The binder covers a largely helical surface of a tetratricopeptide repeat protein from Rotaria magnacalcarata, where leucines and aromatic rings lie among charged and polar side chains. It is a minibinder of 69 residues, and its second, third and fourth helices make most of the contact.

Target sequence: MGKLMLKFGDFNQAEELYNELLDNPFNDSDRAYIYYKLGSLKNNQDKYEEAVTFYEKVLEINRKTPPEDDASLAPTYRNIGLIYHKMDNYSKALKFYEKSREIQEKTLPPTHSYFTTSYNNIGHVYQNIGDYAKALEFYEKTMEIDKKTLPPNHPDVCVGVTAATSLILS

Starting binder sequence: MSDDDDDDDDDADSPEDADYDRRNAGRLRQLIMKAISRLVRELYRNPDDAGEILERIRRLIVMLLRQGQ

The predicted pose of the binder on its target:
């Protein structure tokens, strides 16, 4: 159950809130935040096309009024990639995951935990495509970063090893 | 019984989502308060619409209280 669980009635109330907020003349940064939350809300309802539409509004606003920190766009690109991954559109999932990773490379140190998340997501897409050699390649990148940044007994180190081992043994 | 295939895996609780929420902590509450403030000003300027504006304010206050829980 998570700390804040949106139930059926809660989804309708949350959507009404965000639409009410959009009626206000907020600046572009605040409007982008509201669209990001609407995208997340629609994704939680499995309304993937609507979710992508809202996330694309975030990108449109940020192209017109670029944020000071390009890293702020990486979560939006990642979420679009995740949605296409859930829709089994692996070509678009990879496209948007790679865009998120490109932004992270410009703004983050190479051992940042966002890279382990990005490589794991990309590996998972290749696993679903059936390209197990590429999937393993990206899971190995995750393990290399975790080795350098996590204690040896950390659960995330174990998860990466388990995923790579499962692919080898399959 | 229903626990097993649910959740979610990595996507719902990713470090990127957690970091986004931390960077925006309190932002939704601030936007709600700004919207209420604007509607209160509209209420005084538009008495013919008072019933509608009060209902919008009430709904925002309910959501603000839920953010505190």
């Amino acid at each position: 159950m998570g700390k804040l669980m949106l139930k059926f009635g809660d989804f309708n109330q949350a959507e009404e809130l965000y639409n009410e907020l959009l009626d206000n003349p907020f600046n572009d940064s605040d409007r982008a935040y509201i669209y990001y939350k609407l995208g997340s809300l629609k994704n939680n309802q499995d309304k993937y096309e609507e979710a992508v539409t809202f996330y694309e509004k975030v990108l449109e606003i940020n192209r017109k009024t670029p944020p000071e920190d390009d890293a702020s766009l990486a979560p939006t690109y990642r979420n679009i990639g995740l949605i296409y991954h859930k829709m089994d559109n692996y070509s678009k999932a990879l496209k948007f995951y790679e865009k998120s990773r490109e932004i992270q490379e410009k703004t983050l140190p190479p051992t940042h935990s966002y890279f382990t998340t990005s490589y794991n997501n990309i590996g998972h897409v290749y696993q679903n495509i059936g390209d197990y050699a590429k999937a393993l390649e990206f899971y190995e990148k995750t393990m290399e970063i975790d080795k350098k940044t996590l204690p040896p007994n950390h659960p995330d180190v174990c998860v990466g090893v388990t995923a790579a081992t499962s692919l080898i043994l399959s | 019984m229903s626990d097993d295939d649910d959740d979610d895996d990595d996507d719902a609780d990713s470090p990127e989502d957690a970091d986004y929420d931390r960077r925006n902590a309190g932002r939704l509450r601030q936007l709600i308060m700004k919207a209420i403030s604007r509607l209160v000003r509209e209420l005084y300027r538009n008495p013919d619409d008072a019933g509608e504006i009060l209902e919008r304010i009430r709904r925002l206050i309910v959501m603000l209280l839920r953010q505190g829980q």

All structures here are computed, and the effect of each change is inferred from a prediction of the interface, without any measurement. Each design is built on and compared with the template, the best sequence so far. Changed residues always belong to the binder, and the partners they touch belong to the target.

The first design changes Pro15 to Gln and Arg66 to Tyr. Pro15 only grazes the target near Tyr114, while Arg66, in the fourth helix, hydrogen-bonds to Gln13. Once these changes are in the sequence, predicted affinity is much lower, and the template stays. Tyr66 merely brushes Leu4, the binder shifts, and its Arg27 loses its hydrogen bonds to target Ser29. A rigid ring may be a poor substitute for arginine's long polar reach.

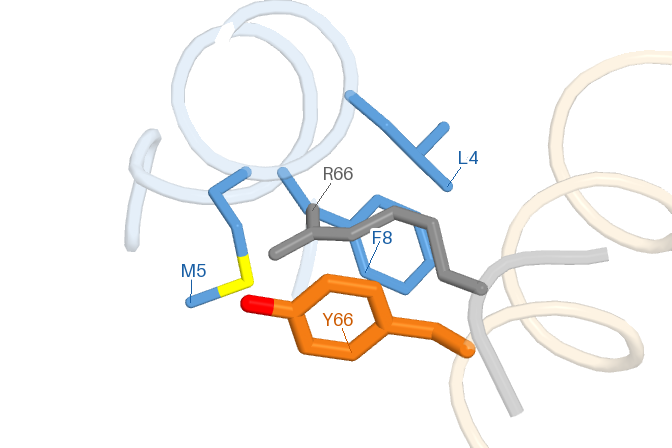
Arg66 to Tyr near target Leu4, Met5 and Phe8, with the old binder laid onto the new pose, the old side chain gray, the new one orange and target residues blue. In every panel, a dashed line is a polar contact in that particular model; the text goes by what most predictions agree on, which may be fewer bonds.

The next design changes Asp10 to Gln, Asp19 to Thr and Leu28 to Ser. Asp10 has little contact, Asp19 hydrogen-bonds to Tyr114, and Leu28, in the third helix, rests against Leu17, Tyr18 and Tyr33. When modeled, this combination appears to impair binding severely. Thr19 loses its partner, and Ser28 hydrogen-bonds to Tyr18 and Tyr33. Those bonds probably cannot repay the loss of nonpolar packing.

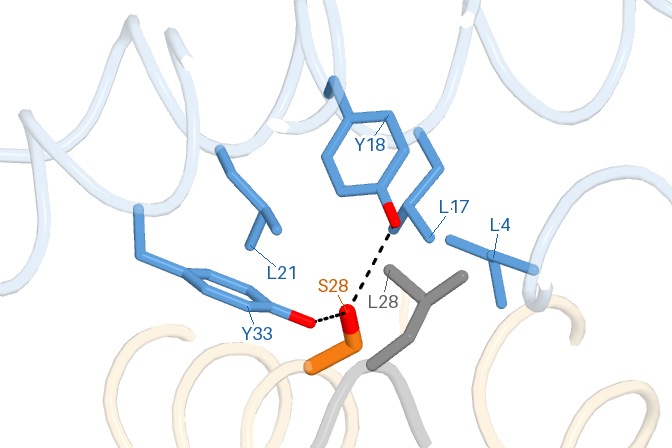
Leu28 to Ser, with target Leu17, Tyr18, Leu21 and Tyr33.

Leu60 to Ile is then paired with Arg66 to Ser. Both lie in the fourth helix, where Leu60 leans on Glu20 and Arg66 bonds to Gln13. Against the template, the prediction is worse. Ile60 still meets Glu20, but the short Ser66 no longer holds Gln13, and binder Leu28 slips off target Leu17. The missing hydrogen bond is one plausible cost.

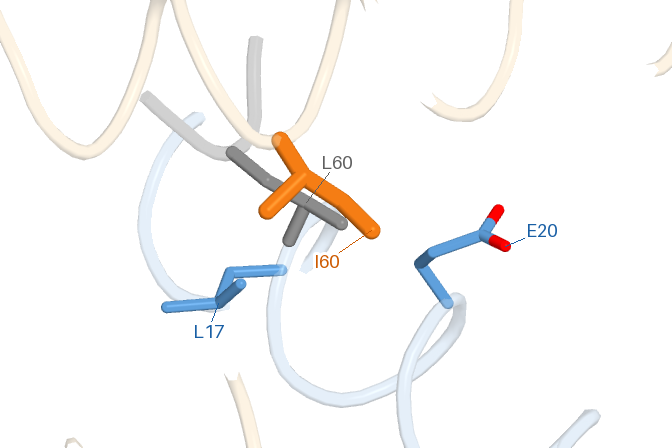
Leu60 to Ile, with target Leu17 and Glu20.

Another design changes Leu31 to Met, Ala35 to Met and Arg66 to Lys. Leu31 nests among Leu21, Phe26, Asp30, Tyr33 and Ile34, Ala35 sits lightly beside that pocket, and Arg66 bonds to Gln13. With the binder so modified, its computed affinity falls. Met35 reaches Glu20, Leu21 and Asn24, and Lys66 forms a salt bridge with target Asp10. However, Met31 loses Tyr33 and binder Arg27 releases target Ser29, so the new contacts seem to come at the expense of the existing fit.

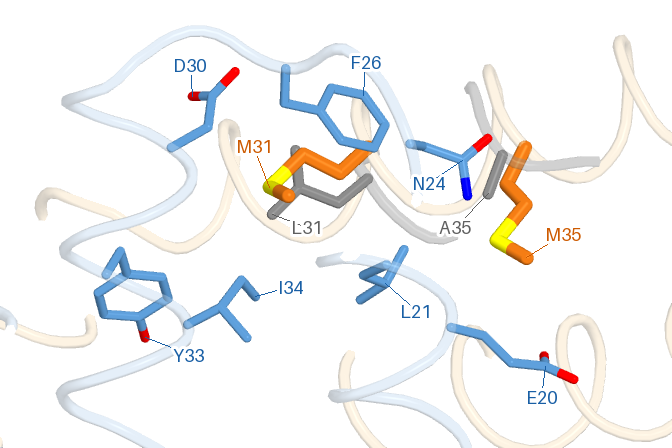
Leu31 to Met and Ala35 to Met, with target Glu20, Leu21, Asn24, Phe26 and Tyr33.

Glu16 to Ile, Leu31 to Asp and Ile32 to Asn come next. Glu16, in the second helix, forms a salt bridge with Arg78 and a hydrogen bond with Gln104. Leu31 fills its pocket, and Ile32 touches Leu17. Once all three are replaced, expected affinity is far lower, and the model cannot place the binder reliably. A likely reason is that the chemistry is inverted, with a hydrocarbon facing arginine and polar groups facing a greasy patch.

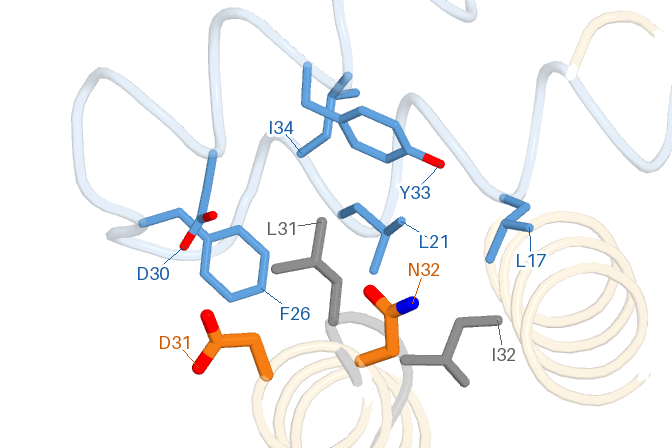
Leu31 to Asp and Ile32 to Asn, laid onto the template's pose, with target Leu17, Leu21, Phe26 and Asp30.

The following design changes Asp19 to Pro, Arg27 to Pro and Arg38 to Ser. Asp19 bonds to Tyr114, and Arg38 lies against Pro25. Arg27 hydrogen-bonds to Ser29, pairs with Asp30 and rests on Tyr33. In the model, these changes appear to weaken binding greatly, and no dependable arrangement emerges. Proline cannot supply arginine's polar bonds and, lacking a backbone amide hydrogen, may also disrupt both helices.

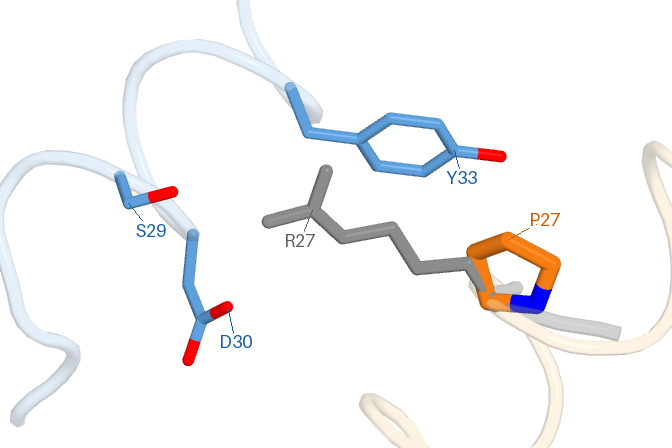
Arg27 to Pro, with target Ser29, Asp30 and Tyr33.

Pro15 to Gln returns, now with Arg56 to Lys and Arg66 to Asn. Pro15 is peripheral, whereas Arg56 forms a salt bridge with Glu20 and Arg66 bonds to Gln13. The prediction is far worse than the template's, with the binder's position unresolved. Lysine keeps the charge but lacks arginine's broad hydrogen-bonding end, which may matter, although the other changes could equally be responsible.

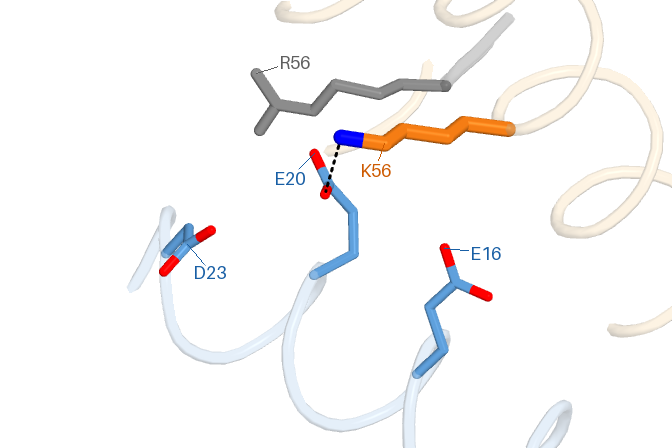
Arg56 to Lys, with target Glu16, Glu20 and Asp23.

A further design changes Arg56 to Leu and Leu60 to Val. Both original residues contact target Glu20, the arginine through charge as well as packing. With these changes, modeled affinity falls steeply and no trustworthy complex forms. The glutamate presumably loses a counter-charge, while the shorter valine offers it less surface.

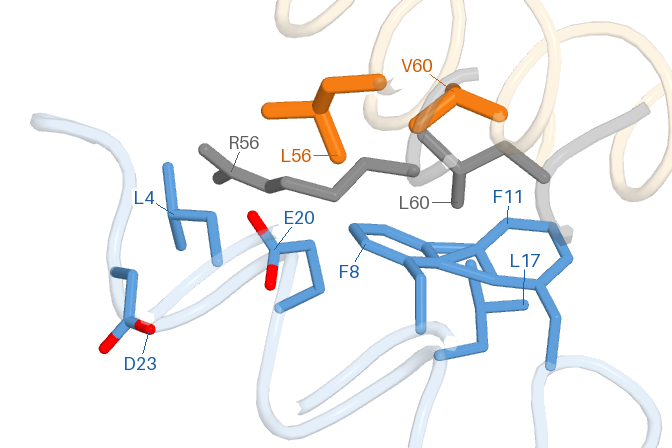
Arg56 to Leu and Leu60 to Val, with target Leu17, Glu20 and Asp23.

Leu28 to His is combined with Arg38 to Gly. Leu28 sits on Leu17, Tyr18 and Tyr33, and Arg38 covers Pro25 farther along the same helix. Once both changes are made, predicted affinity is much lower. His28 touches and hydrogen-bonds to Tyr18 but gives up the other partners, and Gly38 has no lasting contact. As with serine, a polar group at position 28 seems a poor exchange for leucine, and glycine may also loosen the helix.

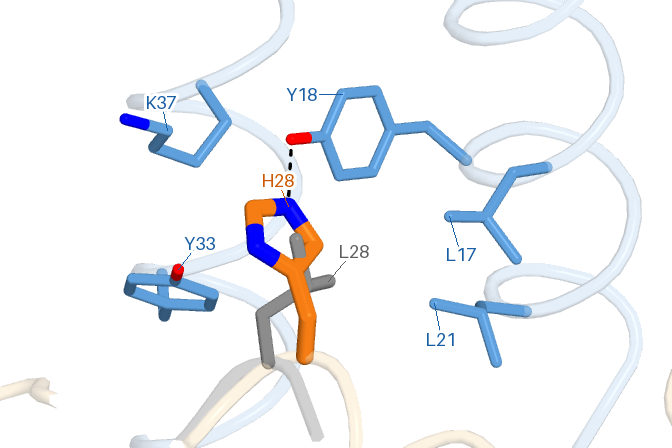
Leu28 to His, with target Leu17, Tyr18, Leu21 and Tyr33.

The next changes are Asn24 to Phe and Leu31 to Ile. Both original residues touch target Tyr33, Leu31 from within its pocket. The modeled pair appears to impair binding severely, leaving the binder's placement uncertain. Isoleucine branches closer to the backbone than leucine and may fit differently, or the phenylalanine may crowd Tyr33. This design cannot separate the two.

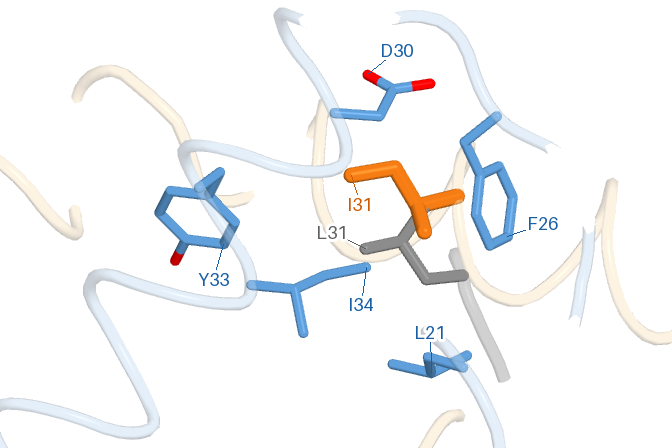
Leu31 to Ile, with target Leu21, Phe26, Asp30, Tyr33 and Ile34.

Glu16 to Arg and Asp17 to Ser alter neighboring acids that both form salt bridges with target Arg78. Compared with the template, the result is predicted to be worse. Neither new residue keeps a steady contact, and the binder shifts, separating its Asp19 from target Tyr114 and its Asp21 from target Lys37. Placing a positive charge opposite Arg78 probably helps to dislodge this helix.

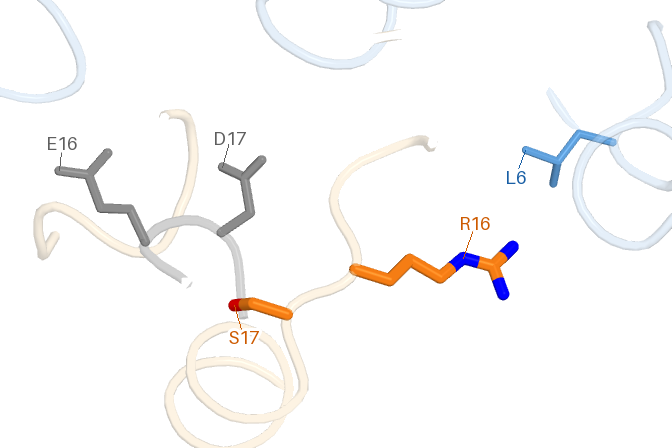
Glu16 to Arg and Asp17 to Ser, with the old binder laid onto the new pose and target Leu6 drawn.

Another design changes Asp19 to Met, Met63 to Leu and Arg66 to Lys. Asp19 bonds to Tyr114, Met63 lies against Gln13 and Leu17, and Arg66 bonds to Gln13. Through these changes, computed affinity falls. Met19 finds no stable partner, Leu63 retains only Leu17, and Lys66 settles against Phe8. The lost hydrogen bonds to Tyr114 and Gln13 are a reasonable explanation.

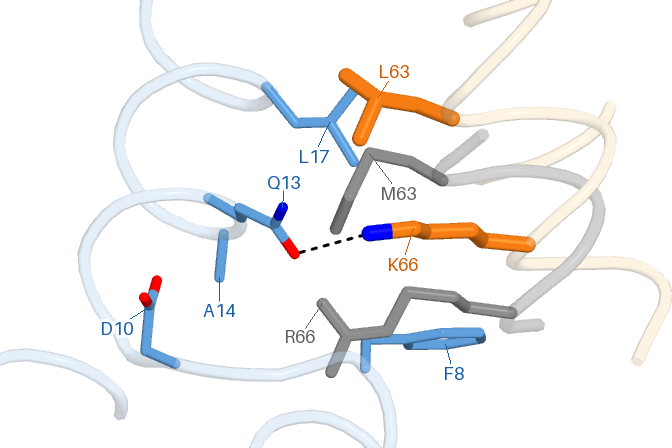
Met63 to Leu and Arg66 to Lys, with target Phe8, Gln13 and Leu17.

Glu16 to Lys, Tyr20 to Ser and Leu39 to Tyr follow. Glu16 pairs with Arg78, Tyr20 nestles against Tyr33, Tyr36 and Pro75, and Leu39 just reaches Glu20. Once they are in place, expected affinity is lower. Tyr39 hydrogen-bonds to target Glu20 and Asn24, but Lys16 and Ser20 lose contact and the binder moves. The reversed charge and missing ring seem to outweigh the gain.

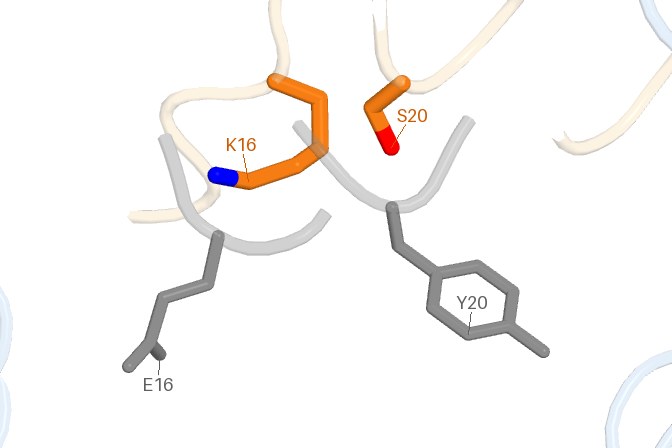
Glu16 to Lys and Tyr20 to Ser, with the old binder laid onto the new pose and no target residue near enough to draw.

The next design changes Asp17 to Asn and Arg38 to Tyr. Asp17 shares target Arg78 with binder Glu16, and Arg38 lies against Pro25. What is modeled here appears to enhance binding, and this design becomes the template. Asn17 trades the salt bridge for hydrogen bonds to Tyr36 and Asn79, while Tyr38 stays on Pro25. An amide can both donate and accept hydrogen bonds, and aromatic rings often pack well against proline. Either change, or both, could account for the gain.

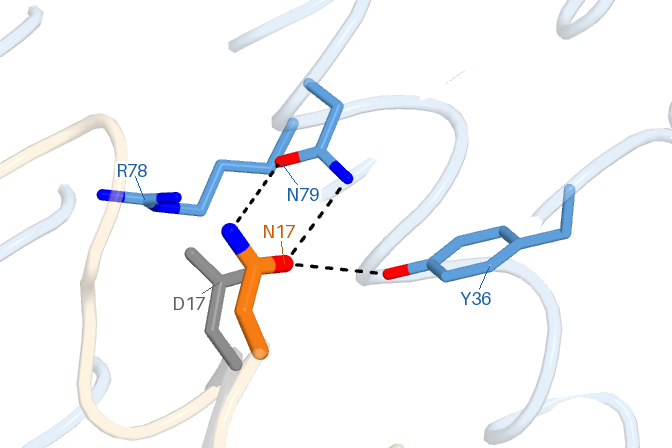
Asp17 to Asn, with target Tyr36, Arg78 and Asn79.

On this template, Leu28 to Tyr, Leu39 to Phe and Arg66 to Ser are made together. Leu28 contacts Leu17 and Tyr18, Leu39 grazes Glu20 and Asn24, and Arg66 bonds to Gln13. The prediction is far worse. Tyr28 adds Leu21 and Phe39 meets Asn24, but Ser66 drops the Gln13 bond. Binder Leu31, Ile32 and Arg56 also lose their respective links to target Leu21, Leu17 and Glu20, suggesting that the larger rings displace their neighbors.

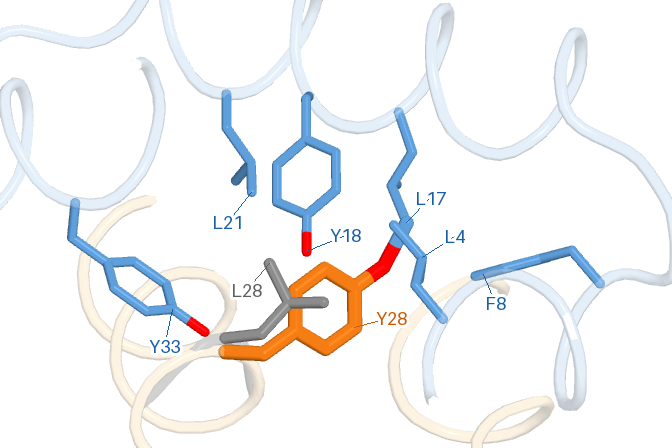
Leu28 to Tyr, with target Leu17, Tyr18, Leu21 and Tyr33.

A further design changes Asp8 to Asn, Leu31 to Thr and Leu39 to His. Asp8, in a loop, and Leu39 make only glancing contacts, while Leu31 occupies its pocket. With the binder modified in this way, predicted affinity falls sharply. His39 hydrogen-bonds to Glu20, but Thr31 keeps only Phe26, and binder Glu16 loses its salt bridge to target Arg78. Threonine is probably too small and polar for the pocket.

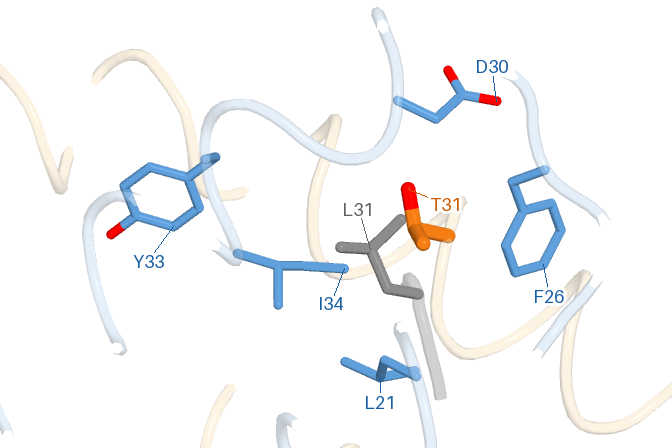
Leu31 to Thr, with target Leu21, Phe26, Asp30, Tyr33 and Ile34.

Asn17 to Trp, Asp19 to Lys and Leu31 to Val come next. Asn17 bonds to Tyr36 and Asn79, Asp19 bonds to Tyr114, and Leu31 sits in the pocket beside Phe26. Once these are replaced, modeled affinity is far lower. Val31 keeps most of the pocket contacts, but Trp17 and Lys19 hold nothing steadily. The binder shifts, and its Ser14 and Glu16 lose their bonds to target Arg78, so the trouble may lie mainly in the second helix.

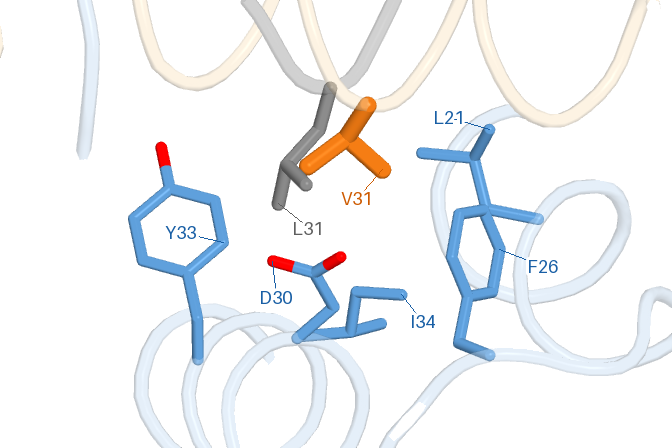
Leu31 to Val, with target Leu21, Phe26, Asp30, Tyr33 and Ile34.

Gln30 to Arg is joined by Met63 to Ser and Gln67 to Met. Neither glutamine has a steady target contact, and Met63 rests on Leu17. In the model, the changes appear to enhance binding, and all three are kept. Ser63 still touches Leu17, Met67 brushes Leu4, and Arg30 finds no regular partner, while binder Ile32 gains contact with target Leu21. The helices may settle a little differently, but these modest differences do not clearly explain the gain.

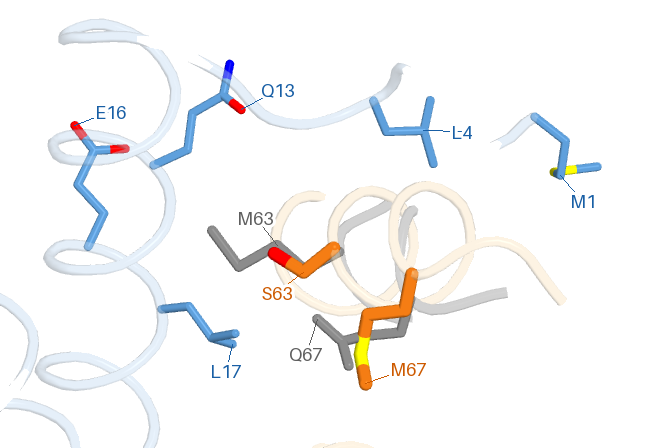
Met63 to Ser and Gln67 to Met, with target Leu4, Gln13, Glu16 and Leu17.

This last design is the best overall and has a confidently predicted interface. It carries Asp17 to Asn, Gln30 to Arg, Arg38 to Tyr, Met63 to Ser and Gln67 to Met.

Final binder sequence: MSDDDDDDDDDADSPENADYDRRNAGRLRRLIMKAISYLVRELYRNPDDAGEILERIRRLIVSLLRMGQ

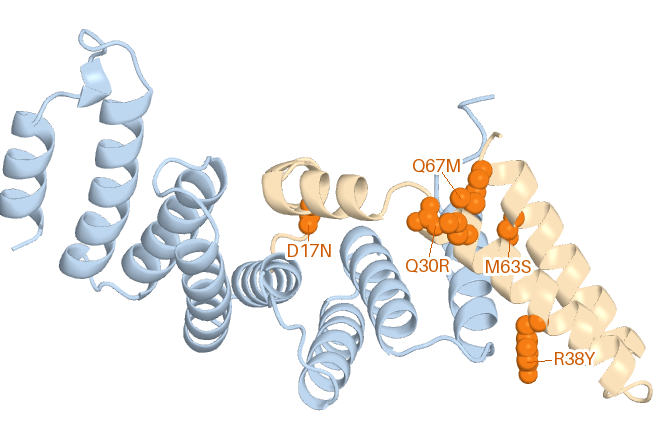
The final complex, with the target pale blue, the binder pale orange and side chains that differ from the start shown as orange spheres.

Because every design alters several positions, the preferences of individual positions remain inferences. The predictions favor a nonpolar center on the binder's third helix, with Leu28 and Ile32 against target Leu17, Tyr18 and Leu21, and Leu31 in the pocket lined by Phe26, Tyr33 and Ile34. On the second helix, they favor acidic Glu16 opposite target Arg78, the amide of Asn17 at Tyr36 and Asn79, Asp19 at Tyr114, and the ring of Tyr20 against Tyr33, Tyr36 and Pro75. Binder Arg27, Arg56 and Arg66 supply long polar side chains for target Asp30, Glu20 and Gln13 respectively, while binder Tyr38 covers target Pro25.

The predictions disfavor positive charge at binder position 16, prolines within the contacting helices, and departures from leucine at positions 28 and 31, whether polar, bulkier or differently branched. They also suggest that a new hydrogen bond or a larger contact is seldom worth having if it unseats the contacts already in place.